# Reading a Predicted Interface: A Minibinder on a GIY-YIG Protein

The target is a GIY-YIG domain-containing protein from Vibrio, and the binder is an 80-residue minibinder. GIY-YIG domains are best known from DNA-cutting enzymes.

Target sequence: MVNPTKTLWSVYFVRTRSDKLYCGITTNVERRFEMHCAGTGAKALRGQGPLVLAWYHPAGDNRSIASKIEYQLKQIHKSRKEALICGKLDLNEALPQEYCELINPQS

Starting binder sequence: NKRILRRILRMQLRILKVPEDFLKTGKLPMSKQQVIEAFEDIDDIAAGIDLSKKDRRRVKRLQNKVLAKMDKAEKALANQ

The two are predicted to dock like this:
Amino acid sequence: MVNPTKTLWSVYFVRTRSDKLYCGITTNVERRFEMHCAGTGAKALRGQGPLVLAWYHPAGDNRSIASKIEYQLKQIHKSRKEALICGKLDLNEALPQEYCELINPQS
Amino acid sequence: NKRILRRILRMQLRILKVPEDFLKTGKLPMSKQQVIEAFEDIDDIAAGIDLSKKDRRRVKRLQNKVLAKMDKAEKALANQ
Repeated sequence: MVNPTKTLWSVYFVRTRSDKLYCGITTNVERRFEMHCAGTGAKALRGQGPLVLAWYHPAGDNRSIASKIEYQLKQIHKSRKEALICGKLDLNEALPQEYCELINPQS
Repeated sequence: NKRILRRILRMQLRILKVPEDFLKTGKLPMSKQQVIEAFEDIDDIAAGIDLSKKDRRRVKRLQNKVLAKMDKAEKALANQ
């Protein structure tokens, strides 16, 4: 039974053919990635296939929180994005400390 | 980029009518999830243009207002 005021959000990276990383948020990573692959998602990803869903992570339980996390991740250097993807950097370590509890409401 | 921003805001204002018209009609033609998906599409459009920080906040603020009203509409519908 889902709380109607809370919806689980994810932040994600999609890797393009030219090795660029696109950052977005969604409540359904698989569906959104399929839309990007089909060319009905982000304009920036059209014609950039093959695409890879390189990484995703819980990003809170409302859109406002997820949007703030997305903004922060768009600002970090690509080397830190790659560290997230390969597991050398945890999302909590990549964000300002005030976001740590918001990412995982149960922690 | 003013033309695209105006289109974005117009699209969002049309979606705002969904929960607002619920109060008059008792009908809710979009679910909250469908509204979320529409806003994801709008976010993709916005990502393709260079919007100021102020304009990005304006776009996000209207989306959050719509979602809050959708929450209320769906709760009211469930209590019928």

The site on the target combines helix residues (Arg31, Arg32, Met35, Lys43, Arg63, Ser64, Ser67, Lys74), strand residues (Trp9, Tyr22, Ile25, Thr26) and loop residues that include Val2 to Thr5, Thr7, Thr27, Asn28, Gly41, Ala42 and Asn62. It is rich in positive charge. The binder meets it with its second and third helices. In the starting design, acidic residues on helix 2 face the target's Arg31, Arg32 and Arg63, the binder's Ile36 rests against the target's Trp9 and Thr27, and helix 3 lies near the target's Arg63.

Every structure and every outcome below is a computer prediction, with no laboratory evidence behind it. Each trial applies its swaps to the running best, which at first is the starting design. Try answering each question before reading on.

## Trial 1

Q: What is the impact of Lys60 to Gln and Lys75 to Glu on the predicted binding strength? Both residues sit on helix 3 of the binder. Lys60 lies close to the target's Arg63, a residue of like charge, and Lys75 has no lasting contact with the target.

A: Predicted binding strength decreases, and the starting design remains the running best. The model finds no reliable placement for the swapped binder, so the new contacts cannot be read. Removing a like charge beside Arg63 looks sensible on paper, and the contacts do not explain the loss.

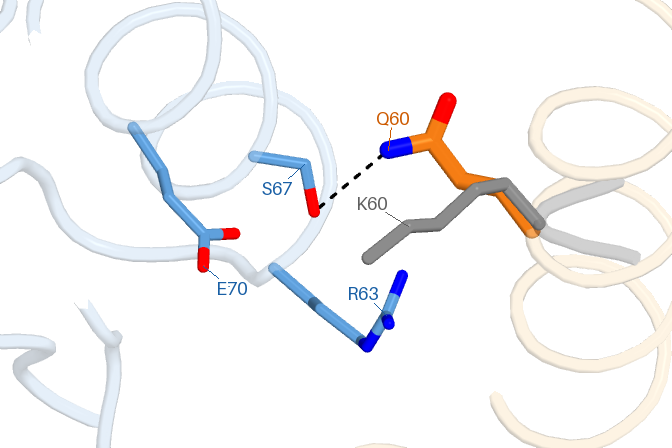
Close-up of Lys60 to Gln near the target's Arg63, Ser67 and Glu70, with the old side chain gray, the new one orange and the target's residues blue. In every panel, a dashed line is a polar contact in that particular model; the text follows the consensus of the predictions, so the two can differ.

## Trial 2

Q: What do Lys32 to His and Glu37 to Leu do to predicted affinity for the target? Both positions are on helix 2. Lys32 hydrogen-bonds to the target's Thr7, while Glu37 packs against the target's Arg31 and forms a salt bridge with it.

A: Together they are predicted to lower it, and the running best stays put. Again the predicted placement is too uncertain to show what His32 and Leu37 touch. A likely reason is that leucine has no charge to pair with Arg31, though the trial cannot separate the two swaps.

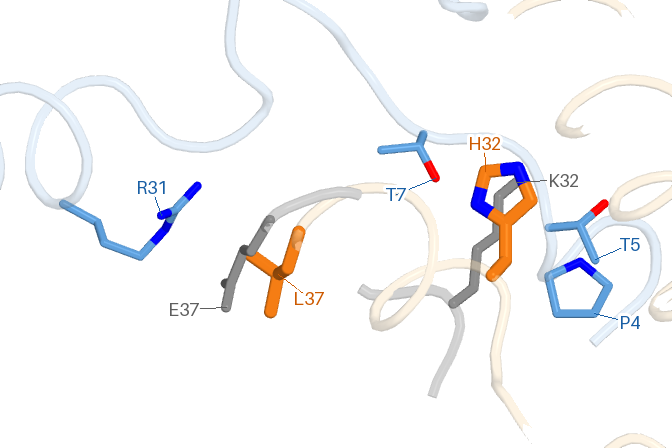
Close-up of Glu37 to Leu and Lys32 to His near the target's Pro4, Thr5, Thr7 and Arg31.

## Trial 3

Q: How do Gln63 to Tyr and Asn64 to Leu affect the predicted binding of the binder? These neighbors are on helix 3. Gln63 hydrogen-bonds to the target's Arg63 and packs against it, and Asn64 lightly brushes the target's Arg63 and Ser64.

A: The pair impairs predicted binding, so neither swap is kept. No trustworthy pose emerges for the new side chains. One plausible reason is that leucine offers no polar group to a polar patch, but the effect of each swap remains unknown.

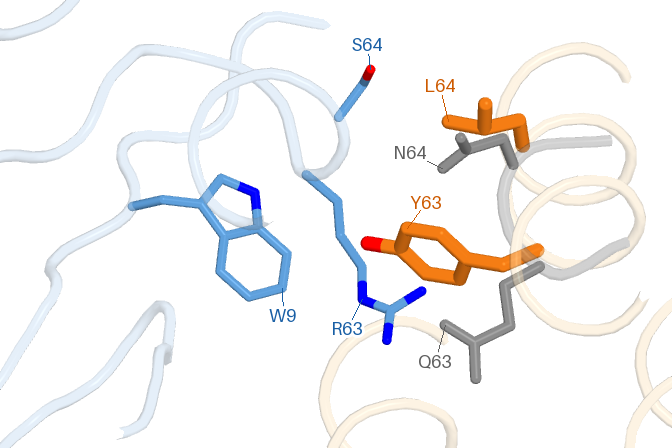
Close-up of Gln63 to Tyr and Asn64 to Leu near the target's Trp9, Arg63 and Ser64.

## Trial 4

Q: What is the impact of Gln33 to Arg and Asp41 to Glu on the predicted binding strength? On helix 2, Gln33 hydrogen-bonds to the target's Thr27, and Asp41 forms a salt bridge with the target's Arg32.

A: Predicted binding strength decreases, and the starting design is still the running best. The contacts of Arg33 and Glu41 cannot be read from so uncertain a model. Arginine may suit this spot poorly because it adds positive charge to a site already rich in it, while Asp41 to Glu keeps its charge. The trial does not prove which swap does the harm.

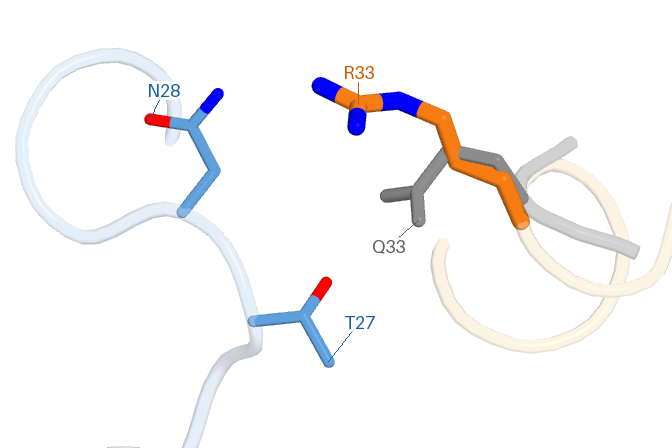
Close-up of Gln33 to Arg near the target's Thr27 and Asn28.

## Trial 5

Q: What do Asp41 to Glu and Ala47 to Glu do to predicted affinity? Asp41 again starts with its salt bridge to the target's Arg32. Ala47, further along helix 2, has no lasting contact with the target.

A: They are predicted to raise it, and both swaps are carried forward in a new running best. Yet the contacts look thin: Glu41 only grazes the target's Met35, and Glu47 only grazes the target's Tyr22 and Ala42. Elsewhere, the binder's Glu40 loses its packing on Thr26 and its salt bridge with Arg32, and the binder's Asp44 loses a hydrogen bond to Tyr22. The listed contacts therefore do not explain the gain, and it belongs to the pair rather than to either swap.

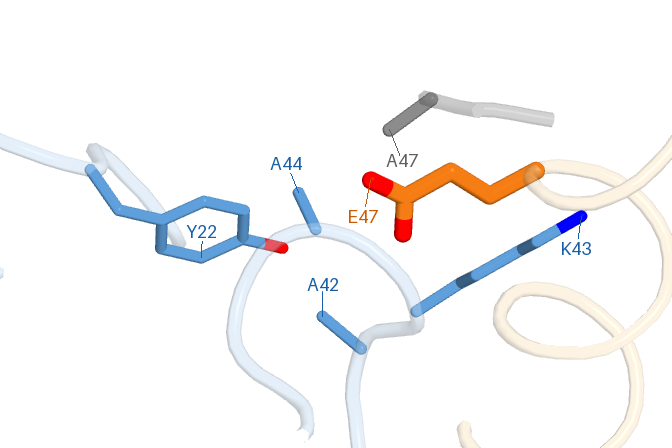
Close-up of Ala47 to Glu near the target's Tyr22, Ala42, Lys43 and Ala44.

## Trial 6

Q: How do Glu40 to Leu and Glu47 to Asn affect predicted binding? Glu40, in the middle of helix 2, hydrogen-bonds to the target's Thr26, forms a salt bridge with Arg31 and packs against Arg32. Glu47 has only its light touch on the target's Tyr22 and Ala42.

A: The pair severely impairs predicted binding, and the running best is unchanged. The model no longer places the binder with any certainty. Leucine can neither pair with Arg31 nor hydrogen-bond through its side chain, which probably matters, although Glu47 to Asn may contribute too.

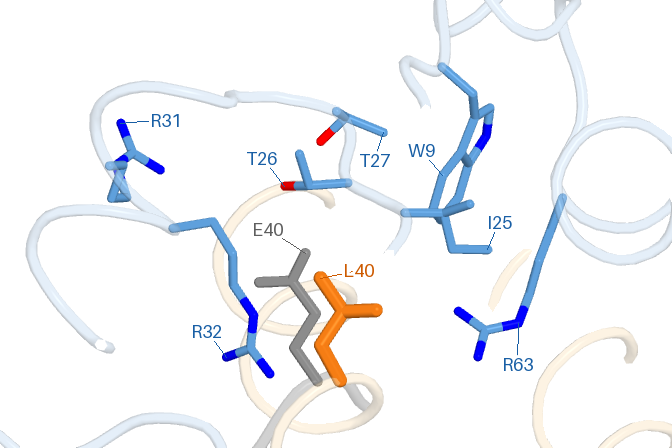
Close-up of Glu40 to Leu near the target's Trp9, Ile25, Thr26, Thr27, Arg31, Arg32 and Arg63.

## Trial 7

Q: What is the impact of Gln33 to Leu and Glu40 to Asp on the predicted binding strength? Gln33 hydrogen-bonds to the target's Thr27, and Glu40 still holds Thr26, Arg31 and Arg32 as before. This time position 40 keeps its negative charge.

A: Predicted binding strength drops sharply, and neither swap is kept. The new contacts are unreadable. Aspartate is shorter than glutamate and leucine is nonpolar, so either swap could be responsible; the pair alone cannot say.

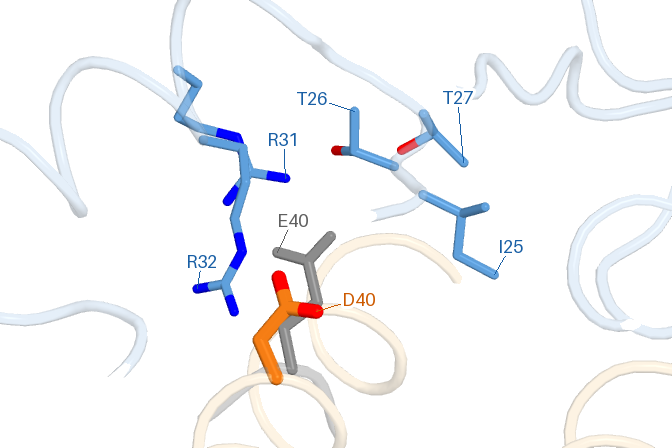
Close-up of Glu40 to Asp near the target's Ile25, Thr26, Thr27, Arg31 and Arg32.

## Trial 8

Q: What do Lys53 to Val and Lys60 to Gln do to predicted affinity? Both are on helix 3. Lys53 has no lasting contact with the target, and Lys60 lightly touches the target's Arg63 and Ser67.

A: They are predicted to raise it, and both join the running best. Gln60 now hydrogen-bonds to Arg63, while Val53 still has no lasting contact. Elsewhere, the binder's Lys32 gains a hydrogen bond to Thr7, and its Asn64 packs against Ser64. A neutral, polar glutamine probably sits more easily beside Arg63 than a lysine does. Still, the swaps come together, and Lys60 to Gln is also part of the losing pair in trial 1.

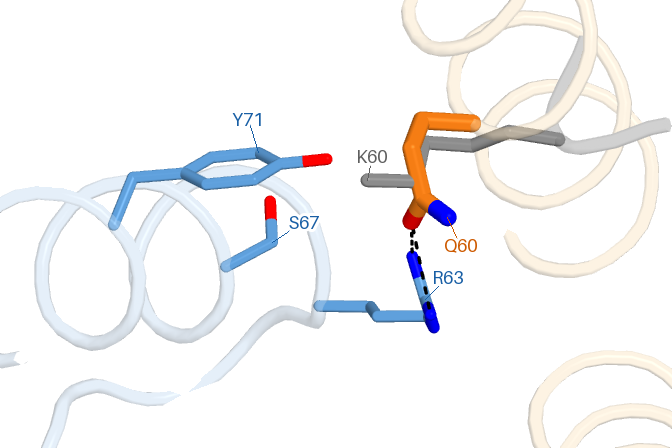
Close-up of Lys60 to Gln near the target's Arg63, Ser67 and Tyr71.

## Trial 9

Q: How does Gln33 to Glu, on its own, affect predicted binding? Gln33 still hydrogen-bonds to the target's Thr27 from helix 2.

A: It leaves predicted binding about unchanged, and the running best keeps its glutamine. Glu33 has no lasting contact with the target, so the hydrogen bond to Thr27 is gone. Perhaps a negative charge in this positive neighborhood makes up for that loss.

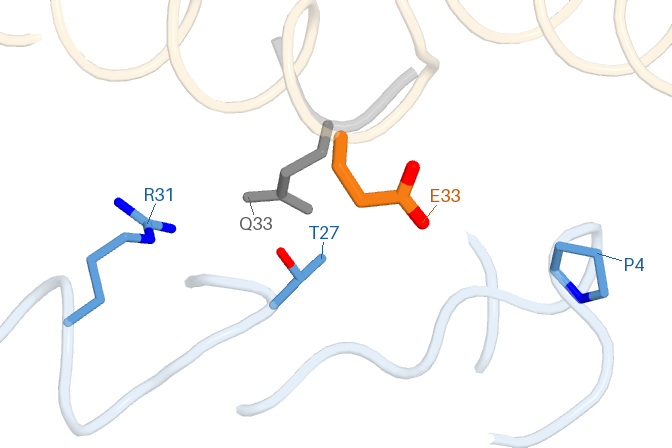
Close-up of Gln33 to Glu near the target's Pro4, Thr27 and Arg31.

## Trial 10

Q: What is the impact of Glu40 to Asp alone on the predicted binding strength? Glu40 hydrogen-bonds to the target's Thr26, bridges to Arg31 and packs against Arg32.

A: Predicted binding strength falls sharply, and the swap is dropped. The placement is again too uncertain to list new contacts. Because the charge is the same, the shorter side chain is the likely problem. The result also shows that this swap is enough to cause a large predicted loss without the leucine of trial 7.

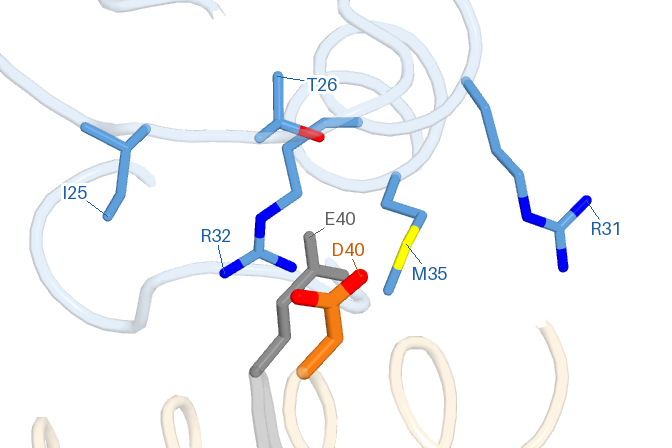
Close-up of Glu40 to Asp near the target's Ile25, Thr26, Arg31, Arg32 and Met35.

## Trial 11

Q: What do Glu37 to Ala and Leu67 to Glu do to predicted affinity? Glu37, on helix 2, packs against the target's Arg31 and forms a salt bridge with it. Leu67, on helix 3, packs against the target's Arg63.

A: Together they are predicted to leave it about unchanged, so the running best stays. Ala37 has no lasting contact. Glu67, by contrast, hydrogen-bonds to Trp9 and to the backbone of Arg63, and packs against Trp9, Asn62 and Arg63. The binder's Glu47 and Asn64 gain hydrogen bonds to Tyr22 and Arg63, while its Gln63 loses one to Arg63. Perhaps the lost charge at position 37 offsets a benefit at 67, but this pair alone cannot show it.

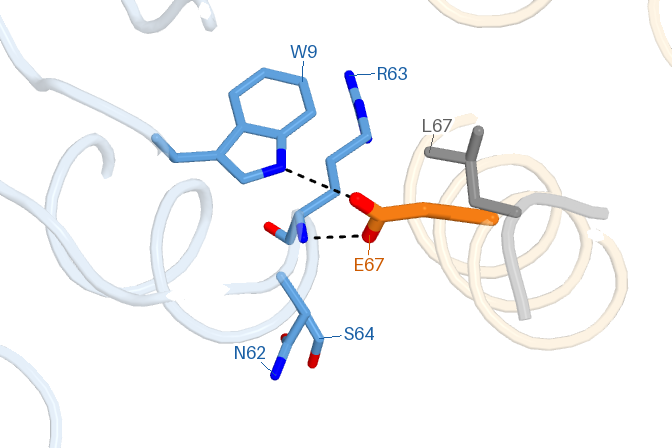
Close-up of Leu67 to Glu near the target's Trp9, Asn62, Arg63 and Ser64.

## Trial 12

Q: How does Leu67 to Glu, with Glu37 left in place, affect predicted binding? The running best is the same as in trial 11, and Leu67 packs against the target's Arg63.

A: It enhances predicted binding, and Glu67 is carried forward. It makes the same contacts with Trp9, Asn62 and Arg63 as in trial 11. The binder's Phe39 also packs against Arg63, its Asp44 hydrogen-bonds to the backbone of Ala42, and its Glu47 hydrogen-bonds to Tyr22. In exchange, Gln33 loses its bond to Thr27, Glu37 its packing on Arg31, and Gln63 its bond to Arg63. Glutamate likely suits this spot because it is acidic and polar beside an arginine. Set against trial 11, the result suggests that Glu37 is worth keeping.

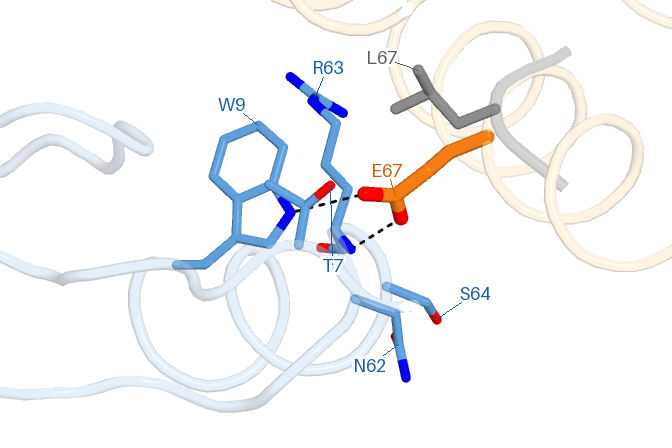
Close-up of Leu67 to Glu near the target's Thr7, Trp9, Asn62, Arg63 and Ser64.

## Trial 13

Q: What is the impact of Lys32 to Met and Glu67 to Ala on the predicted binding strength? Lys32 now hydrogen-bonds to the backbone of the target's Thr5, and Glu67 holds Trp9, Asn62 and Arg63.

A: Predicted binding strength falls sharply, and both swaps are dropped. The binder shifts on the target. Met32 has no lasting contact, and Ala67 only skims Arg63. The binder's Gln60 and Asn64 lose hydrogen bonds to Arg63, and Asn64 stops packing on Ser64, though Glu74 gains a bond to Thr7. Both new side chains lack the charge of the old ones, which is a likely cause, with the shares unresolved.

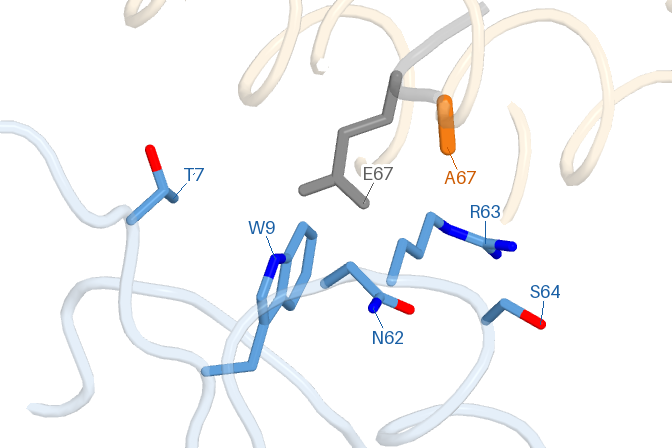
Close-up of Glu67 to Ala near the target's Thr7, Trp9, Asn62, Arg63 and Ser64.

## Trial 14

Q: What do Glu40 to Ile and Glu67 to Asp do to predicted affinity? Glu40 engages the target's Thr26, Arg31 and Arg32, and Glu67 engages Trp9, Asn62 and Arg63.

A: They are predicted to lower it by a wide margin, and the running best stands. No dependable pose is left to inspect. Isoleucine removes the charge that faces Arg31, a likely source of trouble, but the shorter acid at 67 cannot be judged separately.

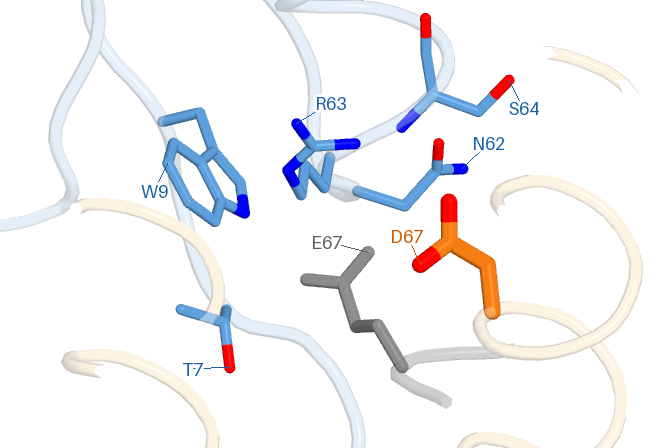
Close-up of Glu67 to Asp near the target's Thr7, Trp9, Asn62, Arg63 and Ser64.

## Trial 15

Q: How does Asp43 to Leu affect predicted binding? Asp43, on helix 2, forms a salt bridge with the target's Arg63.

A: It impairs predicted binding and is not kept. Leu43 packs against the target's Ile25, and the binder shifts. The binder's Glu40 gains packing on Thr26, Asp44 a hydrogen bond to Tyr22, and Arg56 packing on Tyr71. Meanwhile Lys32 loses its bond to the backbone of Thr5, and Asp44 loses its contacts with Gly41 and the backbone of Ala42. The new nonpolar contact probably does not repay the lost charge pairing with Arg63.

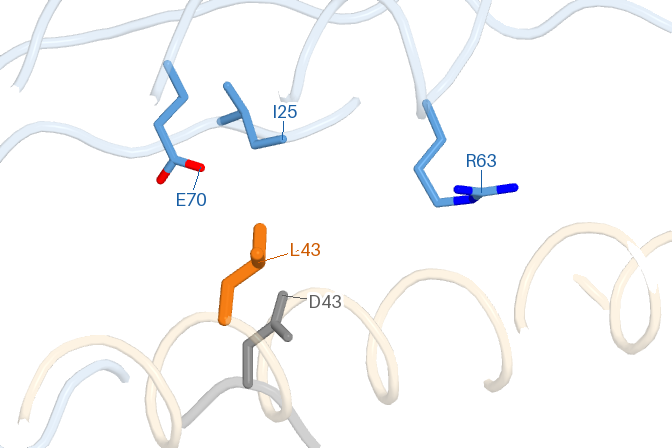
Close-up of Asp43 to Leu near the target's Ile25, Arg63 and Glu70.

## Trial 16

Q: What is the impact of Gly48 to Trp on the predicted binding strength? Gly48, late in helix 2, lightly touches the target's Lys43.

A: Predicted binding strength falls sharply, and glycine stays. Trp48 does gain contact, packing against Lys43 and Arg46. Gln33 regains its hydrogen bond to Thr27, Glu37 packs on Arg31, and the binder's Asp50 bridges to Lys43. But Phe39 loses its packing on Arg63, and Asp44 and Glu47 lose their bonds to the backbone of Ala42 and to Tyr22. So large a side chain in place of the smallest one probably disturbs its surroundings.

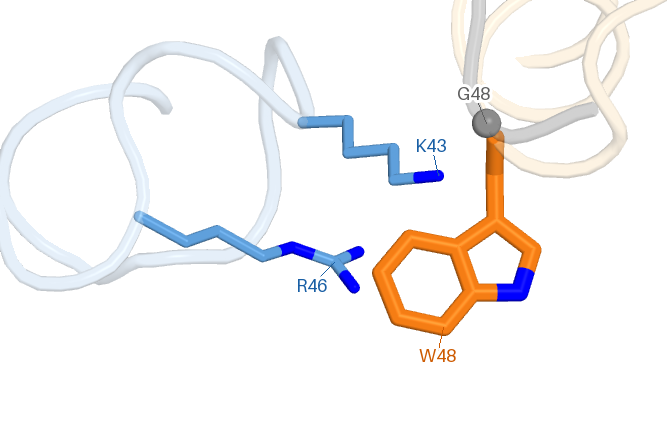
Close-up of Gly48 to Trp near the target's Lys43 and Arg46.

## Trial 17

Q: What does Gln33 to Glu do to predicted affinity in the current running best? Since Glu67 arrived, Gln33 only lightly touches the target's Thr27 and Arg31.

A: It is predicted to raise it, and Glu33 is carried forward. The new side chain makes only light contact with Asn28 and Arg31. Other contacts are lost: the binder's Asp44 to the backbone of Ala42, Asn64 to Ser67, and Glu74 to Thr5. The same swap changes little in trial 9, where it gives up a hydrogen bond to Thr27. Here that bond is already absent, so the negative charge near Arg31 may come at a lower price.

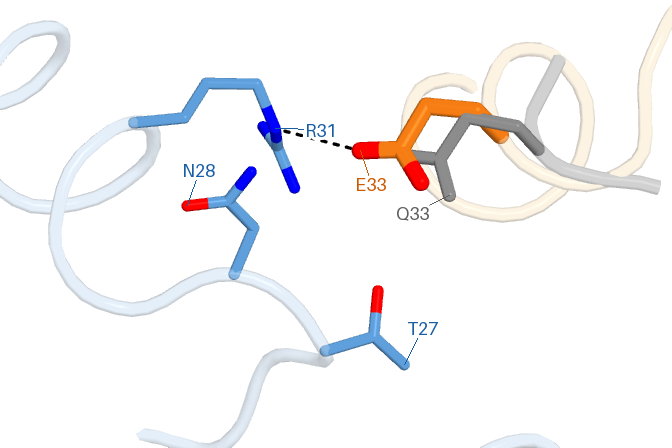
Close-up of Gln33 to Glu near the target's Thr27, Asn28 and Arg31.

## Trial 18

Q: How does Gln60 to Tyr affect predicted binding? Gln60, on helix 3, hydrogen-bonds to the target's Arg63.

A: It severely impairs predicted binding, and Gln60 stays. Tyr60 packs against the target's Ser67 instead and loses the hydrogen bond to Arg63, while the binder's Lys32 gains packing on Thr7. The bulkier aromatic ring probably fits this spot less well than glutamine.

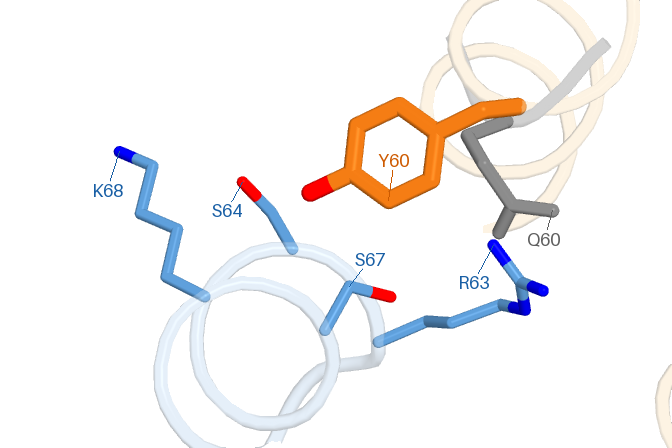
Close-up of Gln60 to Tyr near the target's Arg63, Ser64, Ser67 and Lys68.

## The design that remains

The overall best is the running best from trial 17. It differs from the start by Gln33 to Glu, Asp41 to Glu, Ala47 to Glu, Lys53 to Val, Lys60 to Gln and Leu67 to Glu, and it is predicted to bind far better than the starting design.

Final binder sequence: NKRILRRILRMQLRILKVPEDFLKTGKLPMSKEQVIEAFEEIDDIAEGIDLSVKDRRRVQRLQNKVEAKMDKAEKALANQ

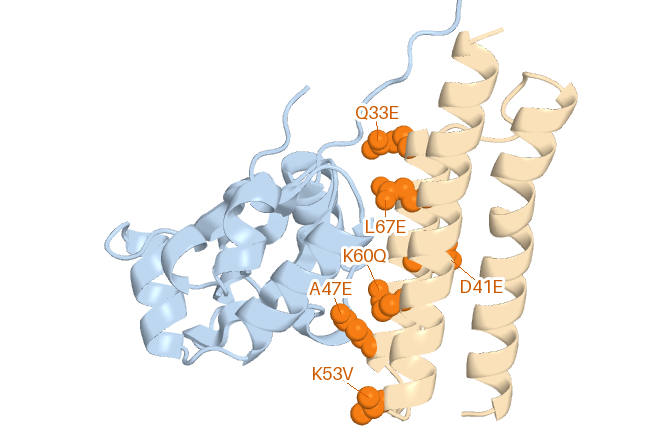
The whole final complex, with the target pale blue, the binder pale orange and the side chains that differ from the start shown as orange spheres.

## What this target wants from a binder

The predictions favor acidic side chains facing the target's arginines. Position 40 is the clearest case. It wants glutamate, which reaches Thr26, Arg31 and Arg32; aspartate alone costs a great deal, and leucine and isoleucine appear only in pairs that fail badly. Position 67 also favors glutamate, which beats leucine when tested alone and engages Trp9, Asn62 and Arg63. Alanine and aspartate there are seen only in losing pairs, so their own cost is uncertain.

Position 43 favors aspartate, paired with Arg63, over leucine. Position 37 favors glutamate, paired with Arg31, though the evidence is indirect. At position 33, glutamate helps only once Glu67 is in place, and arginine is a doubtful choice. In the final model, Asp44 bridges to Arg32, and Glu47 bridges to Lys74 and hydrogen-bonds to Tyr22. Position 44 is never varied, and the gain from Glu47 is shared with Glu41.

Around the target's Arg63, position 60 favors glutamine over tyrosine; its advantage over lysine is less certain, because those swaps come in pairs with mixed results. Gln63 and Asn64 also contact Arg63 and are best left polar, on the evidence of one losing pair. Lys32 reaches Thr7, and both pairs that replace it do worse. Ile36 supplies nonpolar contact with Trp9 and Thr27 and is never tested.

What the predictions advise against is trading a charge-pairing acid for a nonpolar residue, shortening Glu40, or placing bulky aromatics at positions 48 and 60. A new contact is not a gain in itself: Trp48 and Leu43 both add contacts, and both designs are predicted to be weaker.